Fitting a nanobody to the helix of a UPF0033 protein

An arginine stands midway along a helix of this target, a UPF0033 domain-containing protein from Alphaproteobacteria, with greasy side chains beside it and more arginines farther along. The binder was a nanobody, mutated by a script. All structures and binding outcomes here were computed, and none was measured.

Target: MADETILDARGLRCPLPVIRMEAALRRLAVGKALRIMADDPVAAVDIPHFAREAGWRCDRAPGPEGVCVFLVTRDEKP

Starting nanobody: EVQLQASGGGFVQPGGSLRLSCAASGATSSSEFSGWFRQAPGKEREFVSAILEGKIVRHYYADSVKGRFTISRDNSKNTVYLQMNSLRAEDTATYYCAWDIPLSGGNSYLYWGQGTQVTVSS

Structure prediction before any mutation:
């Protein structure tokens, strides 16, 4: 099972979800994943965008209605 | 616990400059996020600027302050600064500093300082 950390950013408006995501991912070891949840519609666009610019893998995961959920993995080439 | 002391506010004419400071005590050097928010009477608190420290330092600014405000951080003093230039009346607000401190279990908590008042009026 993948080891993951949870960041609940529901109730926050952009740019806070993305900035907190970046800070949390910088604290993770390579290969560990962050599960981020947000309910600002702008975050559904911004989270994958910023993850790709940083070179981190970002996969959308199922979530409750009105909530976007992403699994963002801190990645580093061998 | 973490305590944040913001200072440097004041009264200034339009076009003037102020420099805000926020010193954190009890925070560790592992905190990468610090920033500034502001709240005018009757309005919601809004994001102003943030700095993420690390191998790559990133600076964030609200569109309304880009080109006029500069955020910086002195890690030896655990202090974040906001240089505010070309101030306008709409910049009048109480300015709050914030530090995002990691908690056990992978979450984090956003600590807020006491505000410092910035008033821009002719």
């Amino acid at each position: 099972m993948a080891d993951e950390t949870i960041l609940d950013a529901r109730g926050l408006r952009c740019p806070l979800p993305v900035i907190r995501m970046e800070a949390a991912l910088r604290r993770l070891a390579v290969g560990k994943a962050l599960r981020i949840m947000a309910d600002d519609p702008v975050a559904a666009v911004d989270i994958p965008h910023f993850a790709r610019e940083a070179g981190w893998r970002c996969d959308r995961a199922p979530g409750p209605e009105g909530v976007c959920v992403f699994l963002v993995t801190r990645d580093e080439k061998p | 616990e973490v305590q944040l002391q913001a200072s440097g506010g004041g009264f200034v004419q339009p076009g003037g400059s102020l420099r805000l400071s926020c010193a954190a005590s009890g925070a560790t050097s592992s905190s990468e996020f610090s920033g500034w928010f502001r709240q005018a009477p009757g309005k919601e608190r809004e994001f102003v600027s943030a700095i993420l420290e690390g191998k790559i330092v990133r600076h964030y600014y609200a569109d309304s302050v880009k080109g006029r405000f500069t955020i910086s951080r002195d890690n030896s003093k655990n202090t974040v600064y906001l240089q505010m230039n070309s101030l306008r009346a709409e910049d009048t607000a109480t300015y709050y500093c914030a530090w995002d401190i990691p908690l056990s279990g992978g979450n984090s908590y956003l600590y807020w300082g006491q505000g410092t008042q910035v008033t821009v009026s002719s």

Numbering runs sequentially along each chain, with no antibody scheme. Mutations are always in the binder, and each variant was compared with the parent sequence, the best design up to then.

1. The starting nanobody had no reliable pose, so its residues had no known partners. This variant changed E to L at position 53, G to Y at 54 and I to F at 56, all in CDR2, plus G to A at 106 in CDR3. It was predicted to bind worse, and the greasier loop found no clear placement.

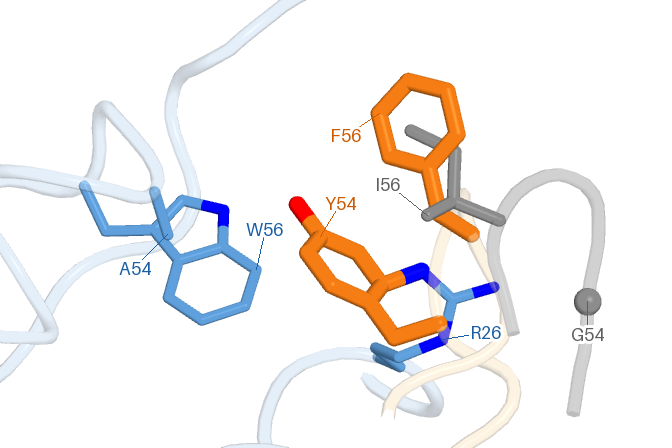
G to Y at 54 and I to F at 56 near target R26, A54 and W56, with old side chains gray, new ones orange and the target blue. Dashes in these pictures mark polar contacts in a single prediction; a bond that most other predictions lack is treated as absent in the text.

2. Next came G to R at position 54 and N to Y at 107, in CDR2 and CDR3. Computed binding went down, with no dependable pose to explain why.

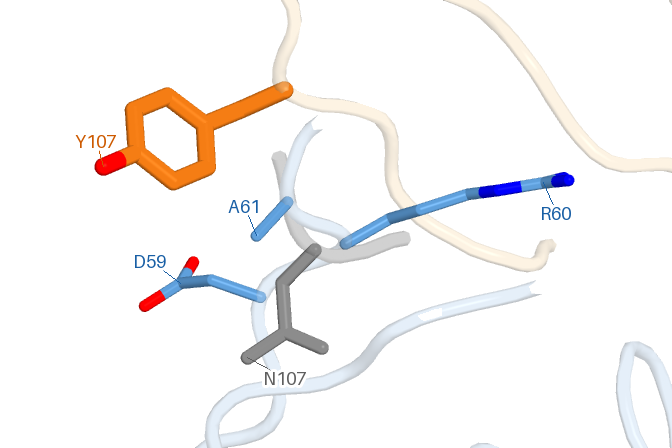
N to Y at 107, with target D59, R60 and A61.

3. This variant combined E to K at position 32 in CDR1, R to K at 58, D to E at 100 and G to W at 106. The result was a predicted loss, and the placement stayed uncertain.

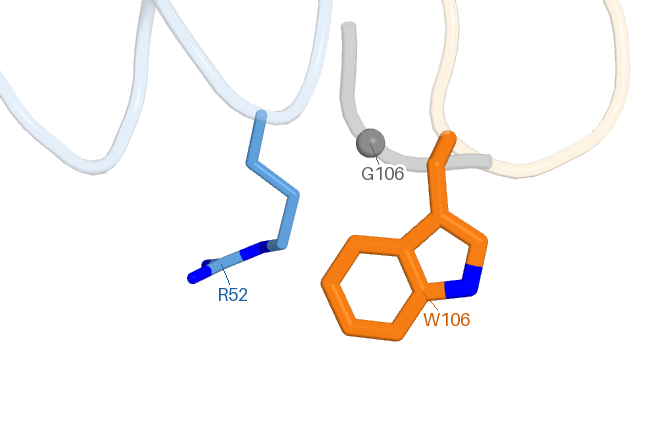
G to W at 106, with target R52.

4. E to T at position 53 was paired with N to Y at 107. Predicted binding was about the same, still without a trustworthy pose, and the parent sequence stayed.

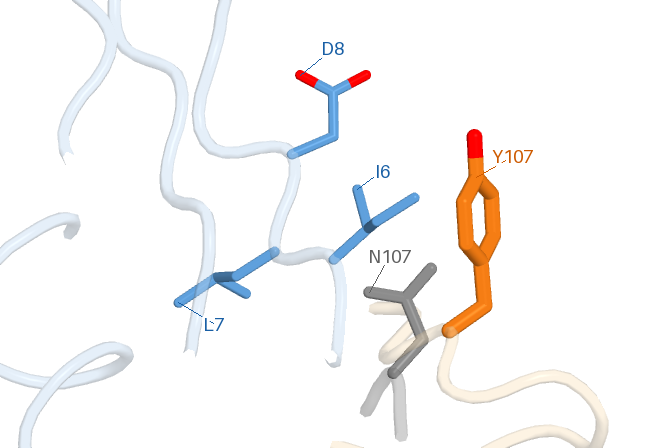
N to Y at 107, with target I6, L7 and D8.

5. The mutations were E to S at position 32, F to I at 33, R to W at 58 and P to W at 102. Together they were predicted to diminish binding. No reliable contacts emerged to suggest a cause.

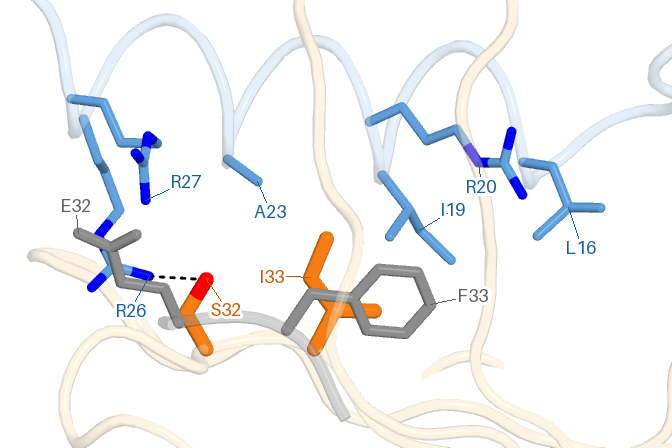
F to I at 33 and E to S at 32, with target L16, I19, R20 and R27.

6. I to P at position 56 accompanied three CDR3 mutations: G to S at 105, G to Y at 106 and N to Y at 107. Computed binding hardly moved and the pose remained unresolved, so the starting sequence was retained.

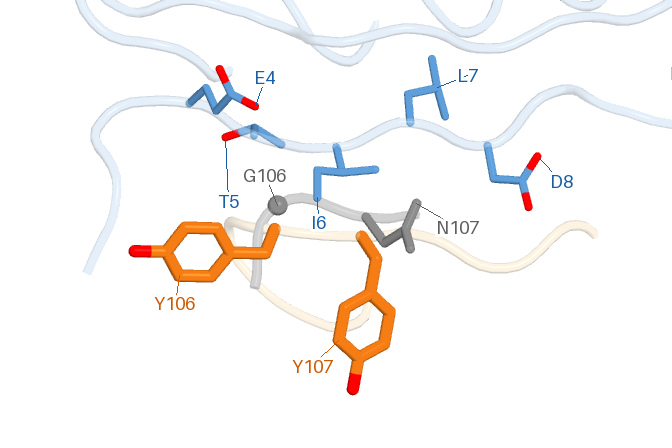
G to Y at 106 and N to Y at 107, with target E4 through D8.

7. A lone mutation, E to D at position 32, shortened a CDR1 side chain while keeping its charge. It was predicted to boost binding and became the parent sequence. The nanobody now had a credible pose, but D32 made no consistent contact with the target, so the contacts did not explain the gain.

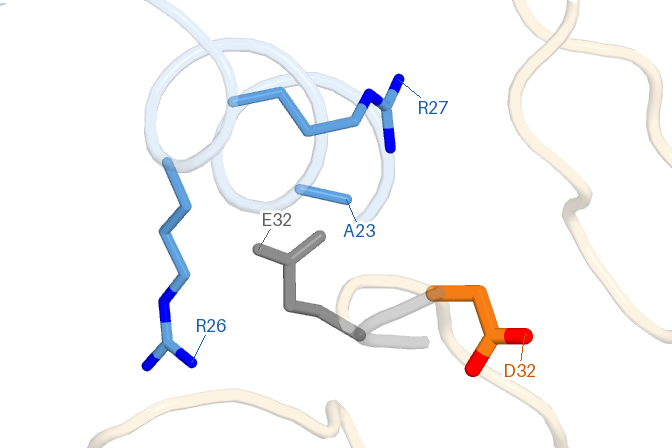
E to D at 32, with target A23, R26 and R27.

8. N to Y at position 107 was tried alone, replacing a residue that grazed target strand residues T5 and I6. The variant was predicted to bind worse. Its pose became uncertain, suggesting that this loop, as it stood, did not readily accommodate the ring.

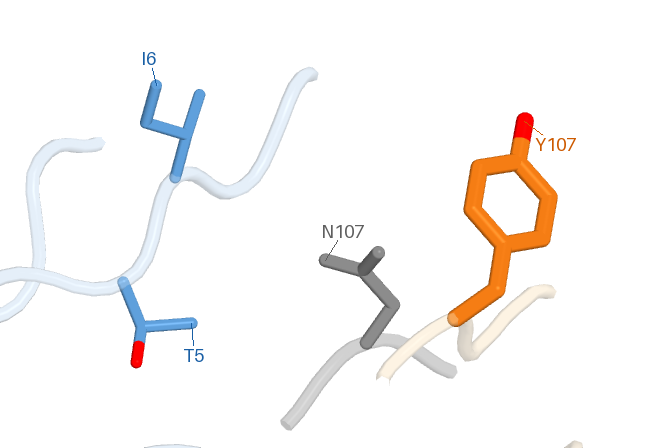
N to Y at 107, overlaid on the parent pose with target T5 and I6.

9. This variant made I to G at position 56, P to Y at 102, G to D at 106 and N to Y at 107. The backbone of I56 had hydrogen-bonded to target R26, and P102 had rested on R27. G106 had brushed T5 and R27, and N107 had brushed T5 and I6. Computed binding went up, and all four were carried forward. Y107 formed a backbone-to-backbone hydrogen bond with target I6, lay against L7, A24 and R27, and bonded to R20 through its backbone. G56 and Y102 kept their predecessors' contacts, while D106 only grazed I6. Elsewhere, binder D32 gained a salt bridge to target R27 and D100 lost one to R20. Since Y107 alone had been a predicted loss, its fit probably depended on the accompanying mutations.

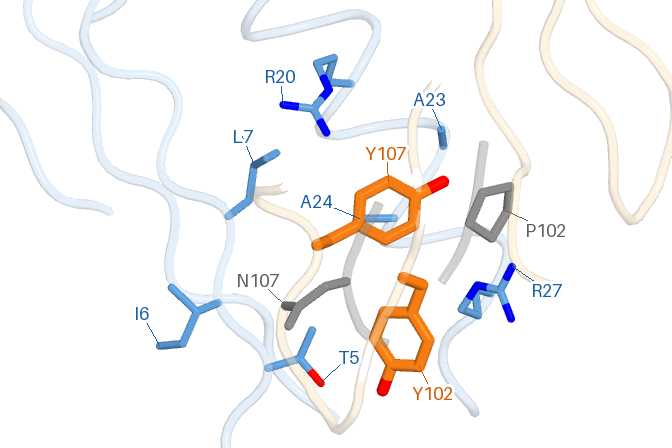
N to Y at 107 and P to Y at 102, with target I6, L7, R20, A24 and R27.

10. The mutations were A to S at position 50, G to D at 54, R to Y at 58 and S to E at 108. A50 and G54 had lightly touched target I19 and R26, R58 had formed a salt bridge with E22, and S108 had hydrogen-bonded to the backbone of D8. A large predicted loss followed, with no reliable pose. Removing the salt bridge and putting an acid beside target D8 were both plausible causes.

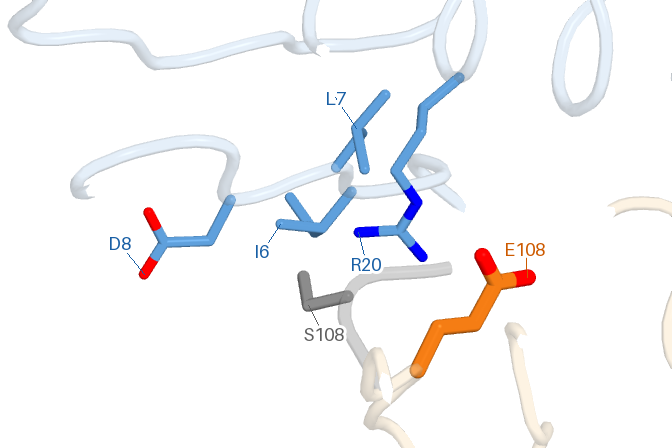
S to E at 108, overlaid on the parent pose with target I6, L7, D8 and R20.

11. Here the changes were D to N at position 32, F to S at 33, G to P at 105 and Y to R at 107. D32 had paired with target R27, F33 had covered L16, I19 and R20, and both G105 and Y107 had made backbone bonds with I6. The variant was predicted to bind far worse. Its pose dissolved, perhaps because it gave up a charge, hydrophobic packing and, with proline, a backbone hydrogen-bond donor all at once.

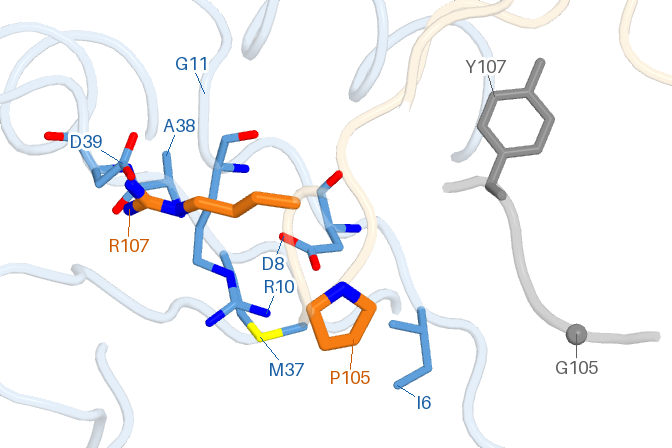
Y to R at 107 and G to P at 105, overlaid on the parent pose with target I6, D8 and R10.

12. G to E at position 54 came with R to Q at 58, Y to W at 102 and L to E at 110. The old residues had, respectively, grazed target R26, paired with E22, leaned on R27 and packed against R20. Computed binding fell sharply, leaving no dependable placement. Losing the R58 charge or the greasy leucine may have contributed.

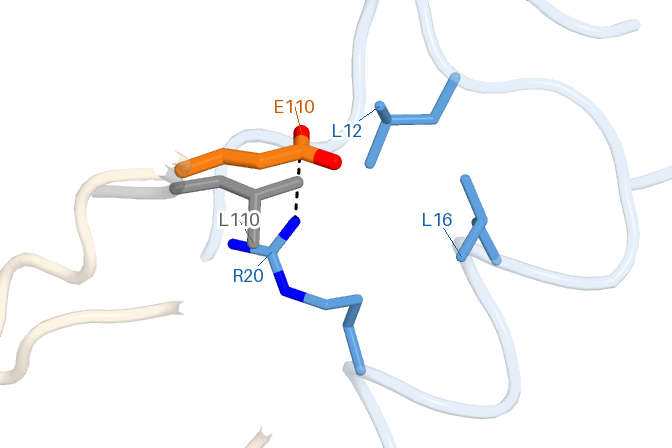
L to E at 110, with target L12, L16 and R20.

13. L to I at position 52 altered a CDR2 residue that sat against target I19, E22 and A23. Predicted binding was essentially unchanged, and the parent sequence kept its leucine. I52 held on to E22 and A23 but left I19, suggesting that this particular contact was dispensable.

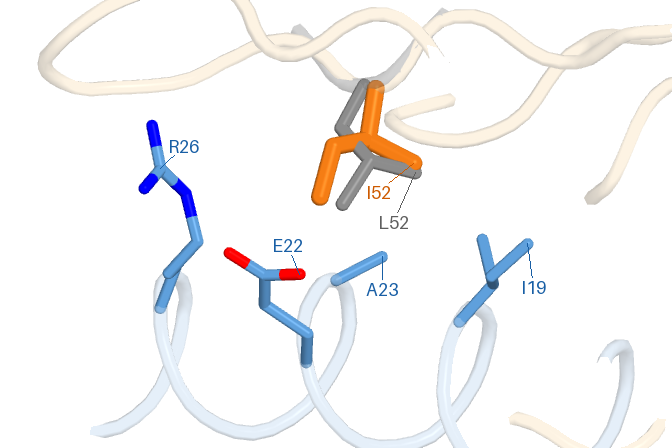
L to I at 52, with target I19, E22, A23 and R26.

14. D to S at position 32 was combined with L to F at 52, replacing the partner of target R27 and the leucine on I19, E22 and A23. The pair was predicted to diminish binding greatly, and no clear pose survived. The missing charge, a ring crowding the helix, or both could have been responsible.

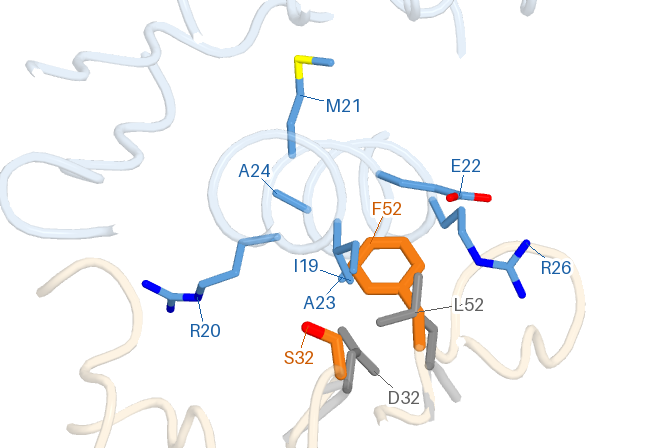
L to F at 52 and D to S at 32, overlaid on the parent pose with target I19, E22, A23 and R26.

15. This variant made S to D at position 31, A to Y at 50, K to Q at 55 and Y to D at 102. S31 and A50 had skimmed target R27 and I19, the K55 backbone had bonded to R26, and Y102 had rested on R27. It was predicted to bind much worse and had no trustworthy pose. Acids near an arginine might look attractive, but any benefit may have been outweighed by lost packing at 102 or added bulk at 50.

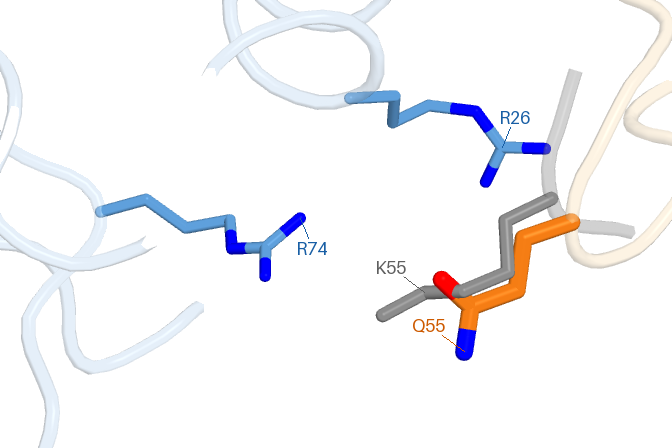
K to Q at 55, overlaid on the parent pose with target R26 and R74.

16. F to L at position 33 was paired with G to R at 54. F33 had covered target L16, I19 and R20, whereas G54 had scarcely reached R26. The outcome was a large predicted gain, making this the parent sequence. L33 packed against I19, R20 and A23. R54 lay along R26 and R27 and bonded to R26 through its backbone, despite the like charge of R27 nearby. Binder D100 also regained its salt bridge to target R20. The smaller leucine may have let the helix settle closer while arginine's long chain added packing, though neither mutation was tested alone.

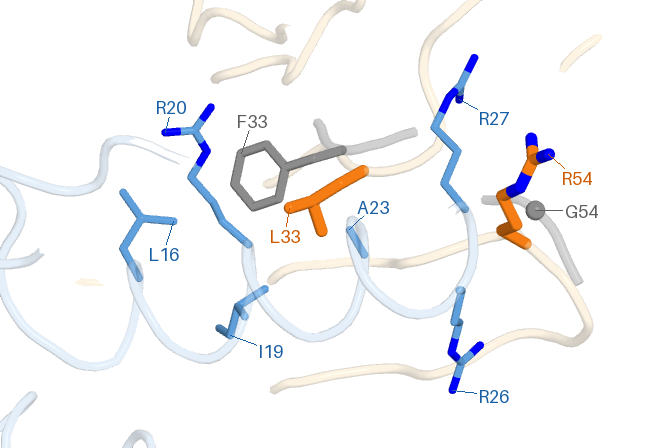
F to L at 33 and G to R at 54, with target I19, R20, A23, R26 and R27.

17. Four CDR3 mutations came together: D to E at position 100, D to E at 106, Y to I at 107 and L to I at 110. In the parent sequence, D100 had paired with target R20, D106 had hydrogen-bonded to T5 and paired with K32, Y107 had rested on I6, and L110 on L16. Computed binding went down steeply. E100 only brushed R20 and A23, the other three kept no consistent contact, and binder S108 lost its backbone bond to R20. The acids kept their charge and the replacements at 107 and 110 were hydrophobic, so length and shape probably mattered.

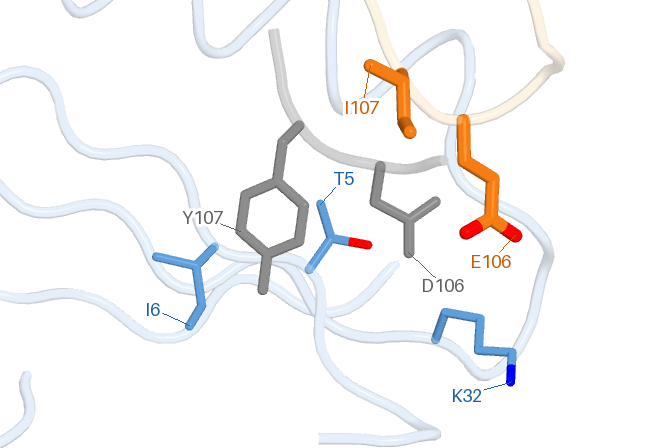
D to E at 106 and Y to I at 107, with target T5, I6 and K32.

Variant 16 was the best design overall, predicted to bind far better than the start, with a moderately confident interface. It carried D32, L33, R54, G56, Y102, D106 and Y107.

Final nanobody: EVQLQASGGGFVQPGGSLRLSCAASGATSSSDLSGWFRQAPGKEREFVSAILERKGVRHYYADSVKGRFTISRDNSKNTVYLQMNSLRAEDTATYYCAWDIYLSGDYSYLYWGQGTQVTVSS

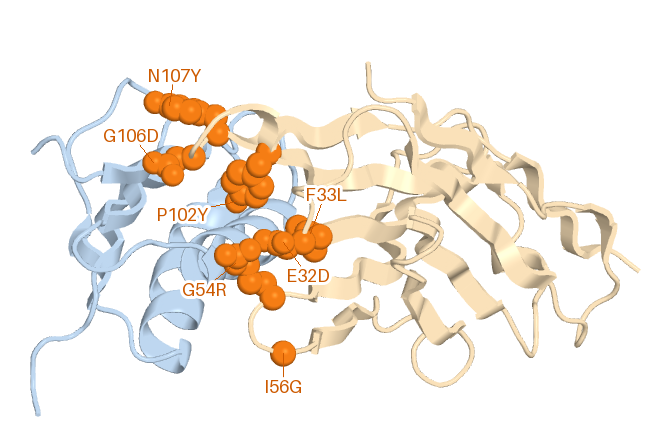
The final complex, with the target pale blue, the binder pale orange and side chains that differ from the start as orange spheres.

The predictions favored a hydrophobic center on the target helix. Binder L33 covered I19, R20 and A23, with L52 on E22, A23 and R26, and L110 on L16. Framework residues F37, F47 and Y60 extended that cover over P15, L16 and I19. Long or aromatic side chains, R54 and Y102, lay against target R27, while Y107 reached I6 on the strand.

Around that center, the models favored matched charges: short acids at binder positions 32, 100 and 106 facing target R27, R20 and K32, with binder E44 opposite R13 and R58 opposite E22. Binder S108 added hydrogen bonds to R20.

Predicted losses came with variants that removed the charge at 32 or 58, lengthened the acids at 100 and 106, put rings at 50 or 52, or replaced L110. Those mutations all came in groups, so they are cautions rather than individual verdicts. Overall, the predictions favored aliphatic packing on the helix, ringed by salt bridges of suitable reach.